# A minibinder for gluconate 5-dehydrogenase, mutation by mutation

Target, gluconate 5-dehydrogenase from Pseudomonadota: MAPRNRGKIVSIGSVMSKLGRPTIVPYTATKGAVALMTQGLAAELGKHNIQVNAIGPGYIVTELNKALIADETFSNWVKSRTPAGRWGETSELIGAAIFLSSEASDYVSGHLLMVDGGLTSVV

Starting minibinder, 64 residues: MTIIFEPPDMPPEVRRAVYRLLEEFLQDELPDGEYEIETDSPDYVVRAVKEGDVLTIRIPRRNQ

A model of the two together, with the target as the first chain:
Amino acid sequence: MAPRNRGKIVSIGSVMSKLGRPTIVPYTATKGAVALMTQGLAAELGKHNIQVNAIGPGYIVTELNKALIADETFSNWVKSRTPAGRWGETSELIGAAIFLSSEASDYVSGHLLMVDGGLTSVV
Amino acid sequence: MTIIFEPPDMPPEVRRAVYRLLEEFLQDELPDGEYEIETDSPDYVVRAVKEGDVLTIRIPRRNQ
Repeated sequence: MAPRNRGKIVSIGSVMSKLGRPTIVPYTATKGAVALMTQGLAAELGKHNIQVNAIGPGYIVTELNKALIADETFSNWVKSRTPAGRWGETSELIGAAIFLSSEASDYVSGHLLMVDGGLTSVV
Repeated sequence: MTIIFEPPDMPPEVRRAVYRLLEEFLQDELPDGEYEIETDSPDYVVRAVKEGDVLTIRIPRRNQ
């Protein structure tokens, strides 16, 4: 038997479910937990040729958070905080997920890849 | 949410199927269960299992 000794694990923060609450603290806490789990699992599973990475989404337009998007005060705050000046789309996460799940990322492990329009890169 | 892939070569003809699956999963619109999704290639099928927040994806060659 030739068991497969390869794998990719990609964790994605639940930004869309957390955007139902108008606070930044749950997003920050979730990002921290995902990053720590990603590092620990990457260290543990590397000997099995399994890469473990995560995607940290910014503020993403979804059907579930339409009310937040329509809230003009909150949406203006999102746009002012985000260097891209806009909400992201779900489709803008998929490229990162495909990259982290493919052979193109075989030497990438333990990484939290921000897909956030620059949100976490500024003060 | 966690996505687990077997590490396939991901040829262009399977990307549309994977894209749609990921979009539903990310929007929390994918019910738990098992999925077999046709691709643009007769050589590949996308198989997925969703269990809560974990999505496991395999891209086996058809008839293997």

The site has two parts. The binder's first strand pairs with a target strand, with M1, I3 and F5 making backbone hydrogen bonds to target I12, V10 and K8, respectively. Alongside, the binder's first helix lies against a target helix: Y19, L22 and E23 meet target I94, while L26 and Q27 reach target T90.

All structures and binding changes here are computed predictions, not measurements. Each step starts from the best design so far and is compared with it.

## Step 1: L22A

Binder helix residue L22, which rests on target I94, becomes alanine. Following L22A, the predicted complex is less stable, so leucine stays. The variant has no reliable placement on the target, plausibly because a methyl group cannot cover the hydrophobic surface that leucine does.

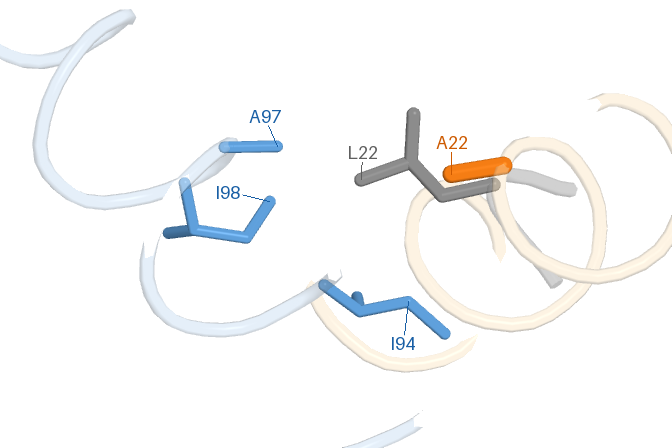
L22A near target I94, A97 and I98, with the old side chain gray, the new one orange and target residues blue. The close-ups each come from a single predicted structure, whose polar contacts are dashed; some don't hold up in repeat predictions, and the text doesn't count them.

## Step 2: M1V and Y19M

Binder M1, paired with target I12, becomes valine, and Y19, against target I94, becomes methionine. Predicted affinity goes down, and both mutations are dropped. The binder's position becomes uncertain, and either change could be responsible.

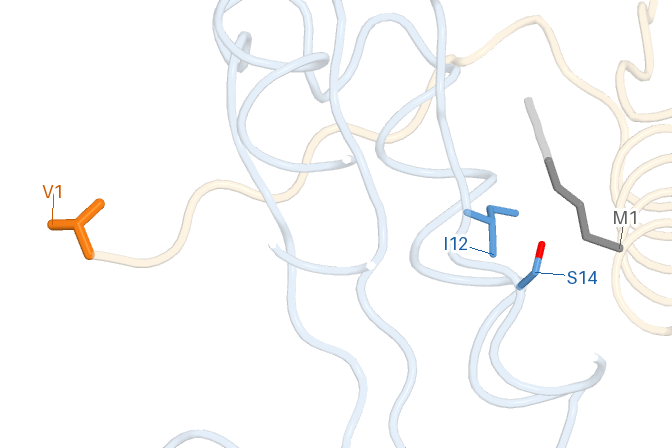
M1V near target I12 and S14, with the variant overlaid on the earlier design's pose.

## Step 3: L22G

Glycine replaces the binder's L22, the leucine lying on target I94. The computed binding call is a loss, and leucine again stays. No dependable complex emerges. As with alanine, missing hydrophobic contact is the likely cause, and glycine may also loosen the helix.

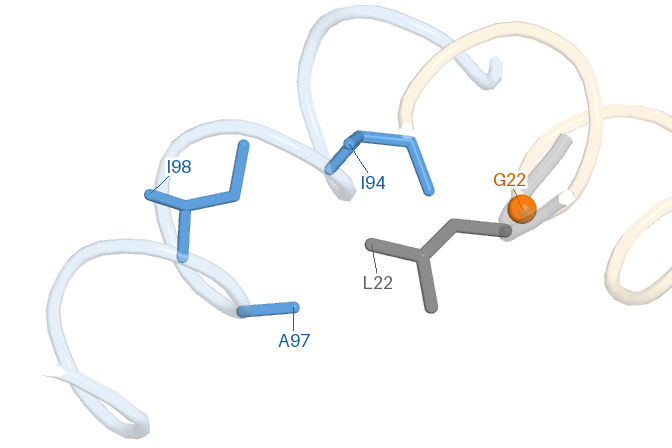
L22G beside target I94, A97 and I98.

## Step 4: I4F

Binder strand residue I4, which only grazes target K8 and I9, becomes phenylalanine. I'd call I4F a predicted loser for binding, and it is discarded. There is no trustworthy arrangement to read contacts from, though β-branched isoleucine may support the strand better.

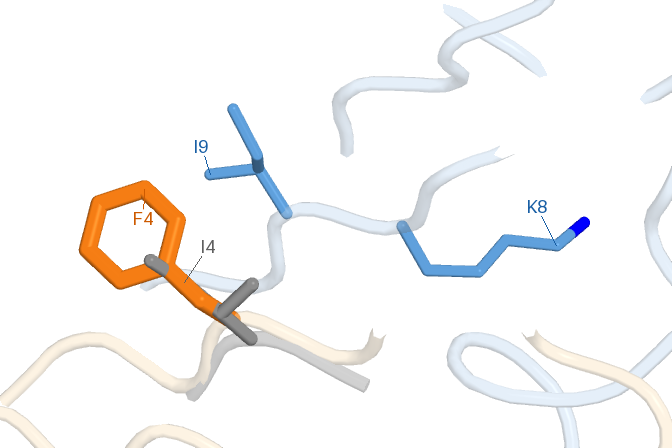
I4F beside target K8 and I9.

## Step 5: D9N

Binder loop residue D9, with no consistent target contact, becomes asparagine. Following D9N, the modelled complex is more stable, and the mutation is kept. N9 lightly touches target E103, so removing a negative charge probably eases repulsion from that glutamate.

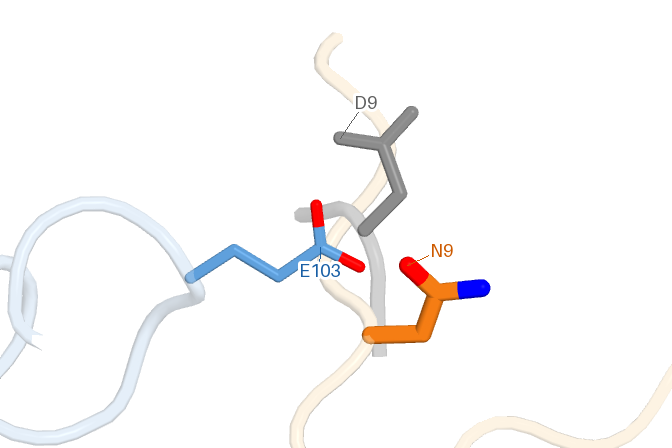
D9N next to target E103.

## Step 6: P8S

In the same loop, serine replaces P8, which leans on target R6 and K8. Predicted affinity goes up, and S8 carries forward. Serine only brushes target R6, but binder F5 now packs against target K8. Removing proline's rigid ring may let the neighboring strand settle.

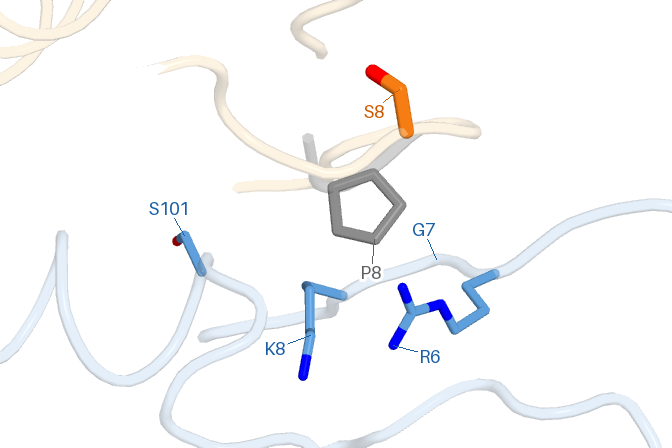
P8S among target R6, G7, K8 and S101.

## Step 7: I3L

Binder I3, whose backbone pairs with target V10, becomes leucine. The binding call is a predicted loss, so isoleucine remains. L3 keeps the pairing and contacts target V10 and I12, but binder M10 loses target S101 and binder L26 loses target I94. Leucine's shape may shift the rest of this interface.

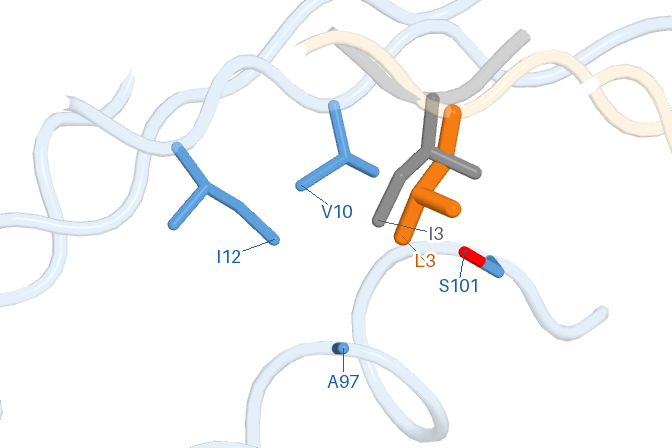
I3L among target V10, I12, A97 and S101.

## Step 8: R15M

Binder helix residue R15, which has no lasting target contact, becomes methionine. I'd call R15M neutral for predicted binding, and it is not adopted. M15 reaches target I98, but this hydrophobic contact apparently adds little.

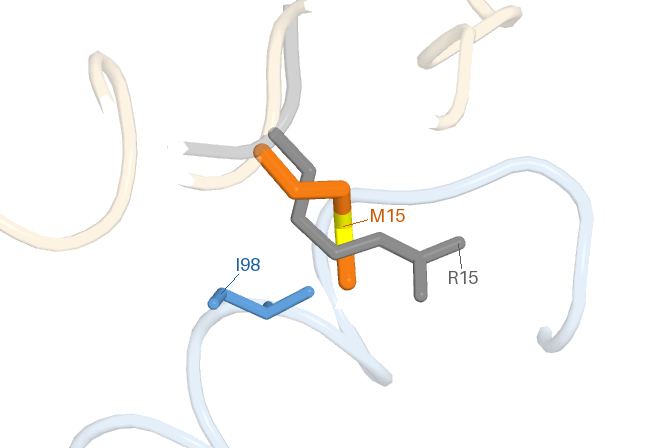
R15M near target I98.

## Step 9: P7G

Binder loop residue P7, in faint contact with target R6, becomes glycine. Afterward, the complex is predicted to be more stable, and the mutation is kept. The glycine makes a backbone hydrogen bond with target R6. Unlike proline, it has an amide hydrogen and broad conformational freedom, either of which could help extend the strand pairing.

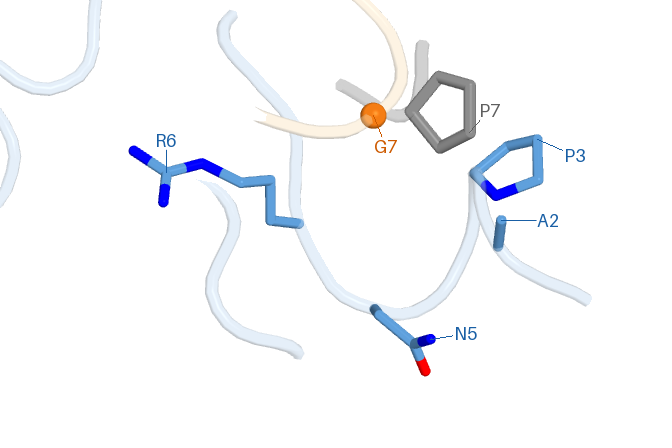
P7G near target A2, P3, N5 and R6.

## Step 10: T2I and R15L

Binder T2, which skims target I9, V10 and S11, becomes isoleucine, while the unengaged R15 becomes leucine. Predicted affinity stays about the same, and neither is retained. I2 keeps the same light contacts and L15 grazes target I98, while binder Y19 loses its packing there. The added hydrophobic surface seems to find little to bury.

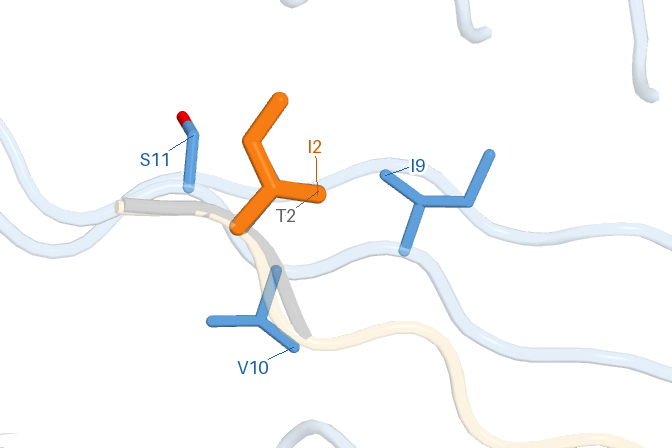
T2I beside target I9, V10 and S11.

## Step 11: N9Y and L22A

Binder N9, by now packed against target E103, becomes tyrosine, and L22, on target I94, becomes alanine. The computed binding call is a large loss, and both are rejected. The binder cannot be placed with confidence. L22A was unfavorable alone, so it probably contributes, but tyrosine's share is unknown.

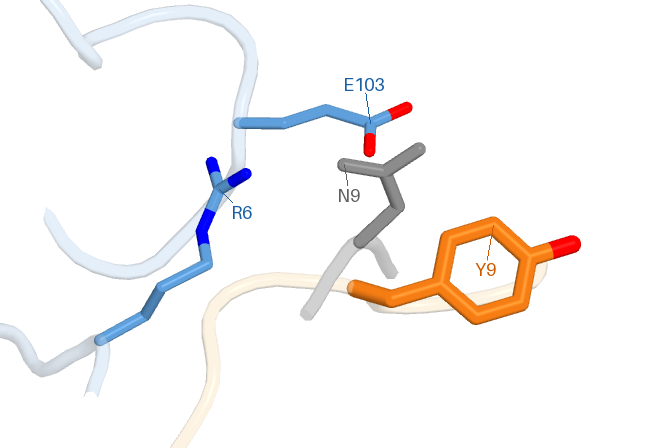
N9Y near target R6 and E103.

## Step 12: M10Y

Tyrosine replaces binder loop residue M10, which lies across target I98, S101 and S102 and makes a backbone hydrogen bond to E103. I'd call M10Y a loser for predicted binding by a wide margin, so methionine stays. Y10 merely brushes target I98 and S102 and lacks the hydrogen bond, although binder I4 gains contact with target I9. A rigid ring probably cannot fit where flexible methionine does.

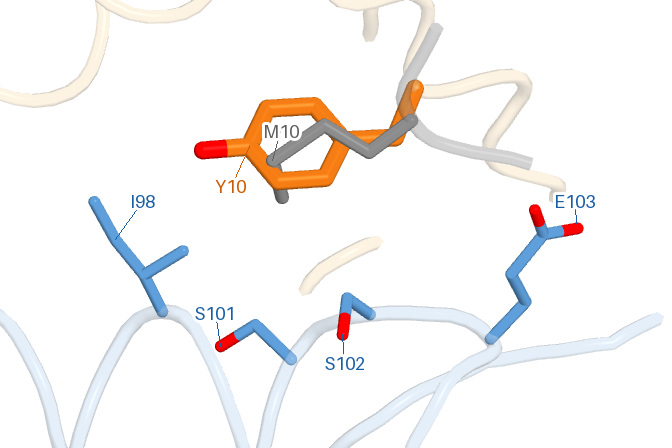
M10Y among target I98, S101, S102 and E103.

## Step 13: E23D and L26W

In the binder helix, E23, on target I94, becomes aspartate, and L26, on target I12 and I94, becomes tryptophan. Following these mutations, the modelled complex is far less stable, and both are dropped. D23 hydrogen-bonds to target T90 and W26 reaches target I12, P57, T90 and L93, while binder Q27 loses its packing on T90. Neither new residue covers target I94, which may explain the loss, though their effects cannot be separated.

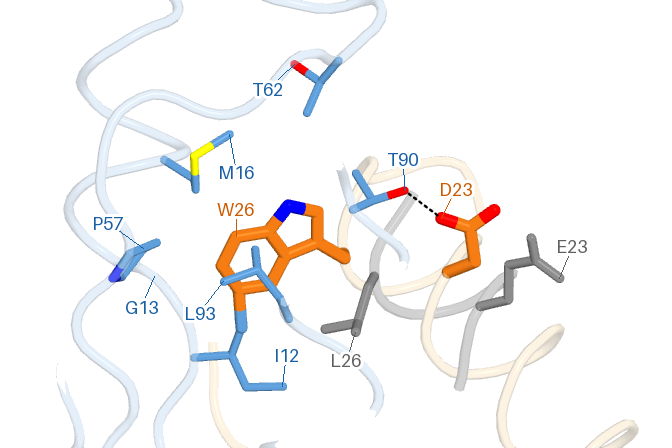
L26W and E23D with target residues including I12, P57, T90 and L93.

## Step 14: F5Q and E6L

Binder F5, which pairs with target K8 and packs against K8 and S101, becomes glutamine. E6, grazing target R6, becomes leucine. Predicted affinity goes down sharply, and neither is kept. Q5 retains the backbone bond and S101 contact but stops packing on K8, and L6 still only grazes R6. Binder L22 gains target I98, while M10 loses target S101. A polar amide may suit position 5 poorly, but E6L could also contribute.

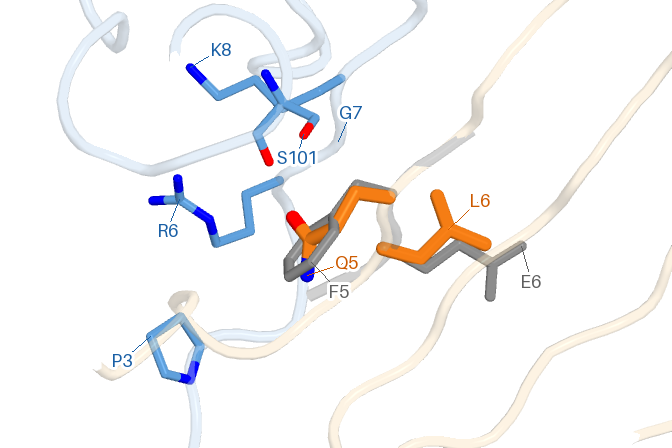
F5Q and E6L near target R6, K8 and S101.

## Step 15: F5A and R15L

Binder F5, against target K8 and S101, becomes alanine, and R15, still without a steady partner, becomes leucine. The binding call is a predicted gain, and both carry forward. A5 keeps phenylalanine's contacts, and L15 lightly touches target I98. Binder S8 now packs against target K8 and S102 and makes a backbone hydrogen bond with E103.

A smaller residue at position 5 may let the loop approach. R15L was part of a neutral pair in step 10, which points toward F5A, but neither is tested alone.

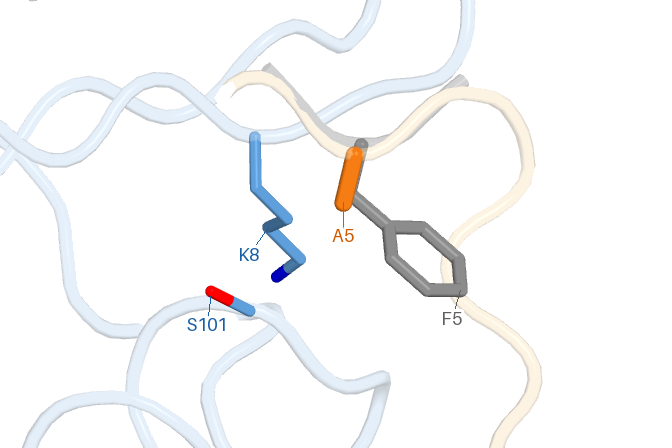
F5A beside target K8 and S101.

## Step 16: I3L and Q27N

Binder I3, paired with target V10 and touching I12, becomes leucine, and Q27, on target T90, becomes asparagine. I'd call the pair neutral for predicted binding, and it is set aside. L3 keeps its backbone bond but trades target I12 for S101, N27 adds a hydrogen bond to T90, and binder L22 loses target A97. The contacts do not clearly explain why leucine is tolerated here but not in step 7.

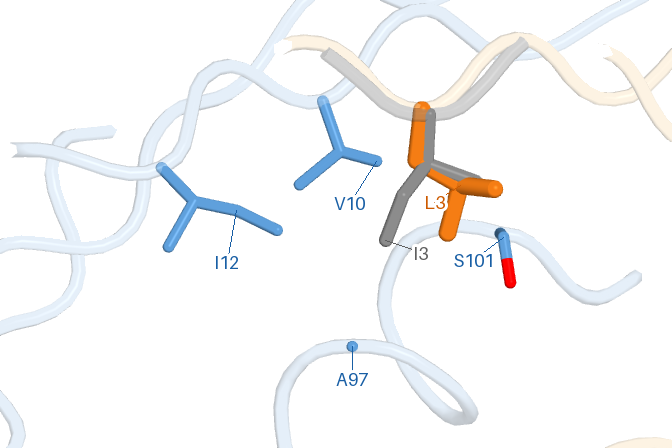
I3L with target V10, I12, A97 and S101.

## Step 17: G7Q and M10S

Binder G7, backbone-bonded to target R6, becomes glutamine. M10, which contacts target S101 and S102 and bonds to E103, becomes serine. With both changes, the predicted complex is much less stable, so neither is kept. Both positions are left with glancing contacts, and binder S8 loses its hold on target K8, S102 and E103. The loop seems to disengage as a unit, and either mutation could be the cause.

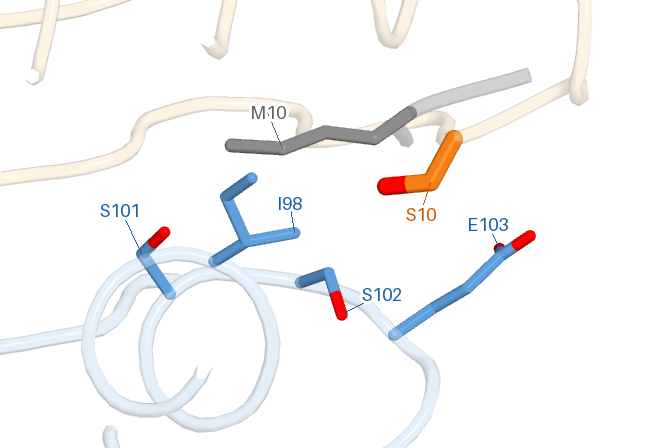
M10S near target I98, S101, S102 and E103.

## Step 18: Q27N

Binder Q27, resting on target T90, now becomes asparagine on its own. Predicted affinity is essentially unchanged, so glutamine stays. N27 keeps the packing and adds a hydrogen bond to T90. Binder S8 bonds to target R6, and binder L26 exchanges target L93 for T90. The new hydrogen bonds may do little more than replace bonds to water.

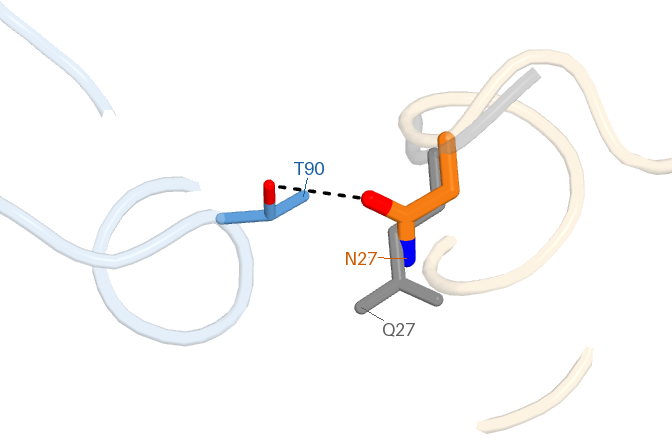
Q27N next to target T90.

## Step 19: L26I

Binder L26, lying on target L93 and I94, becomes isoleucine. The computed binding call is no real change, and leucine remains. I26 keeps both contacts and adds target I12. Binder S8 bonds to target R6, and binder Q27 swaps packing for a hydrogen bond at target T90. A similarly sized aliphatic side chain apparently serves equally well.

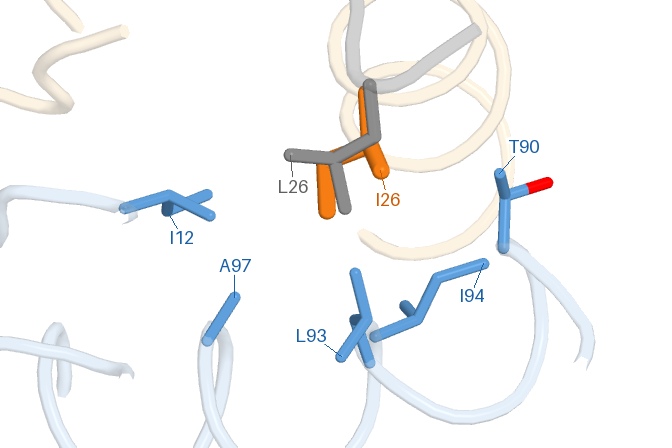
L26I among target I12, T90, L93, I94 and A97.

## The final design and what the target wants

The best design overall comes from step 15. It carries F5A, P7G, P8S, D9N and R15L, and is predicted to bind far better than the start, with a confidently modelled interface.

Final sequence: MTIIAEGSNMPPEVLRAVYRLLEEFLQDELPDGEYEIETDSPDYVVRAVKEGDVLTIRIPRRNQ

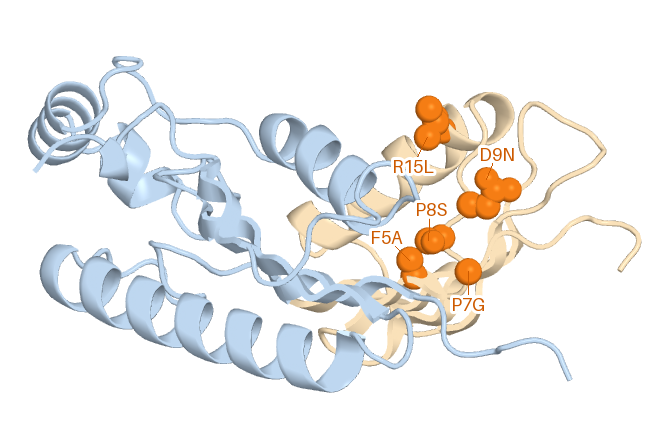
The final complex, with the target pale blue, the binder pale orange and side chains that differ from the start as orange spheres.

The predictions favor a binder strand whose positions 1, 3 and 5 pair with the backbone of target I12, V10 and K8. Isoleucine is the safer choice at 3 and is preferred to phenylalanine at 4. Alanine suffices at 5, at least alongside L15, whereas Q5 with L6 is disfavored.

In the binder loop, they favor glycine at 7 and serine at 8 over proline, neutral asparagine over aspartate at 9, and flexible methionine at 10. Together these engage target R6, K8 and S101 to E103. Tyrosine at 10 and the Q7 and S10 pair are strongly disfavored.

On the binder helix, they favor covering target I94 and its hydrophobic neighbors with Y19, L22, E23 and leucine or isoleucine at 26. Shrinking L22 or combining D23 with W26 lowers predicted binding, while an extra hydrogen bond from position 27 to target T90 brings no clear gain.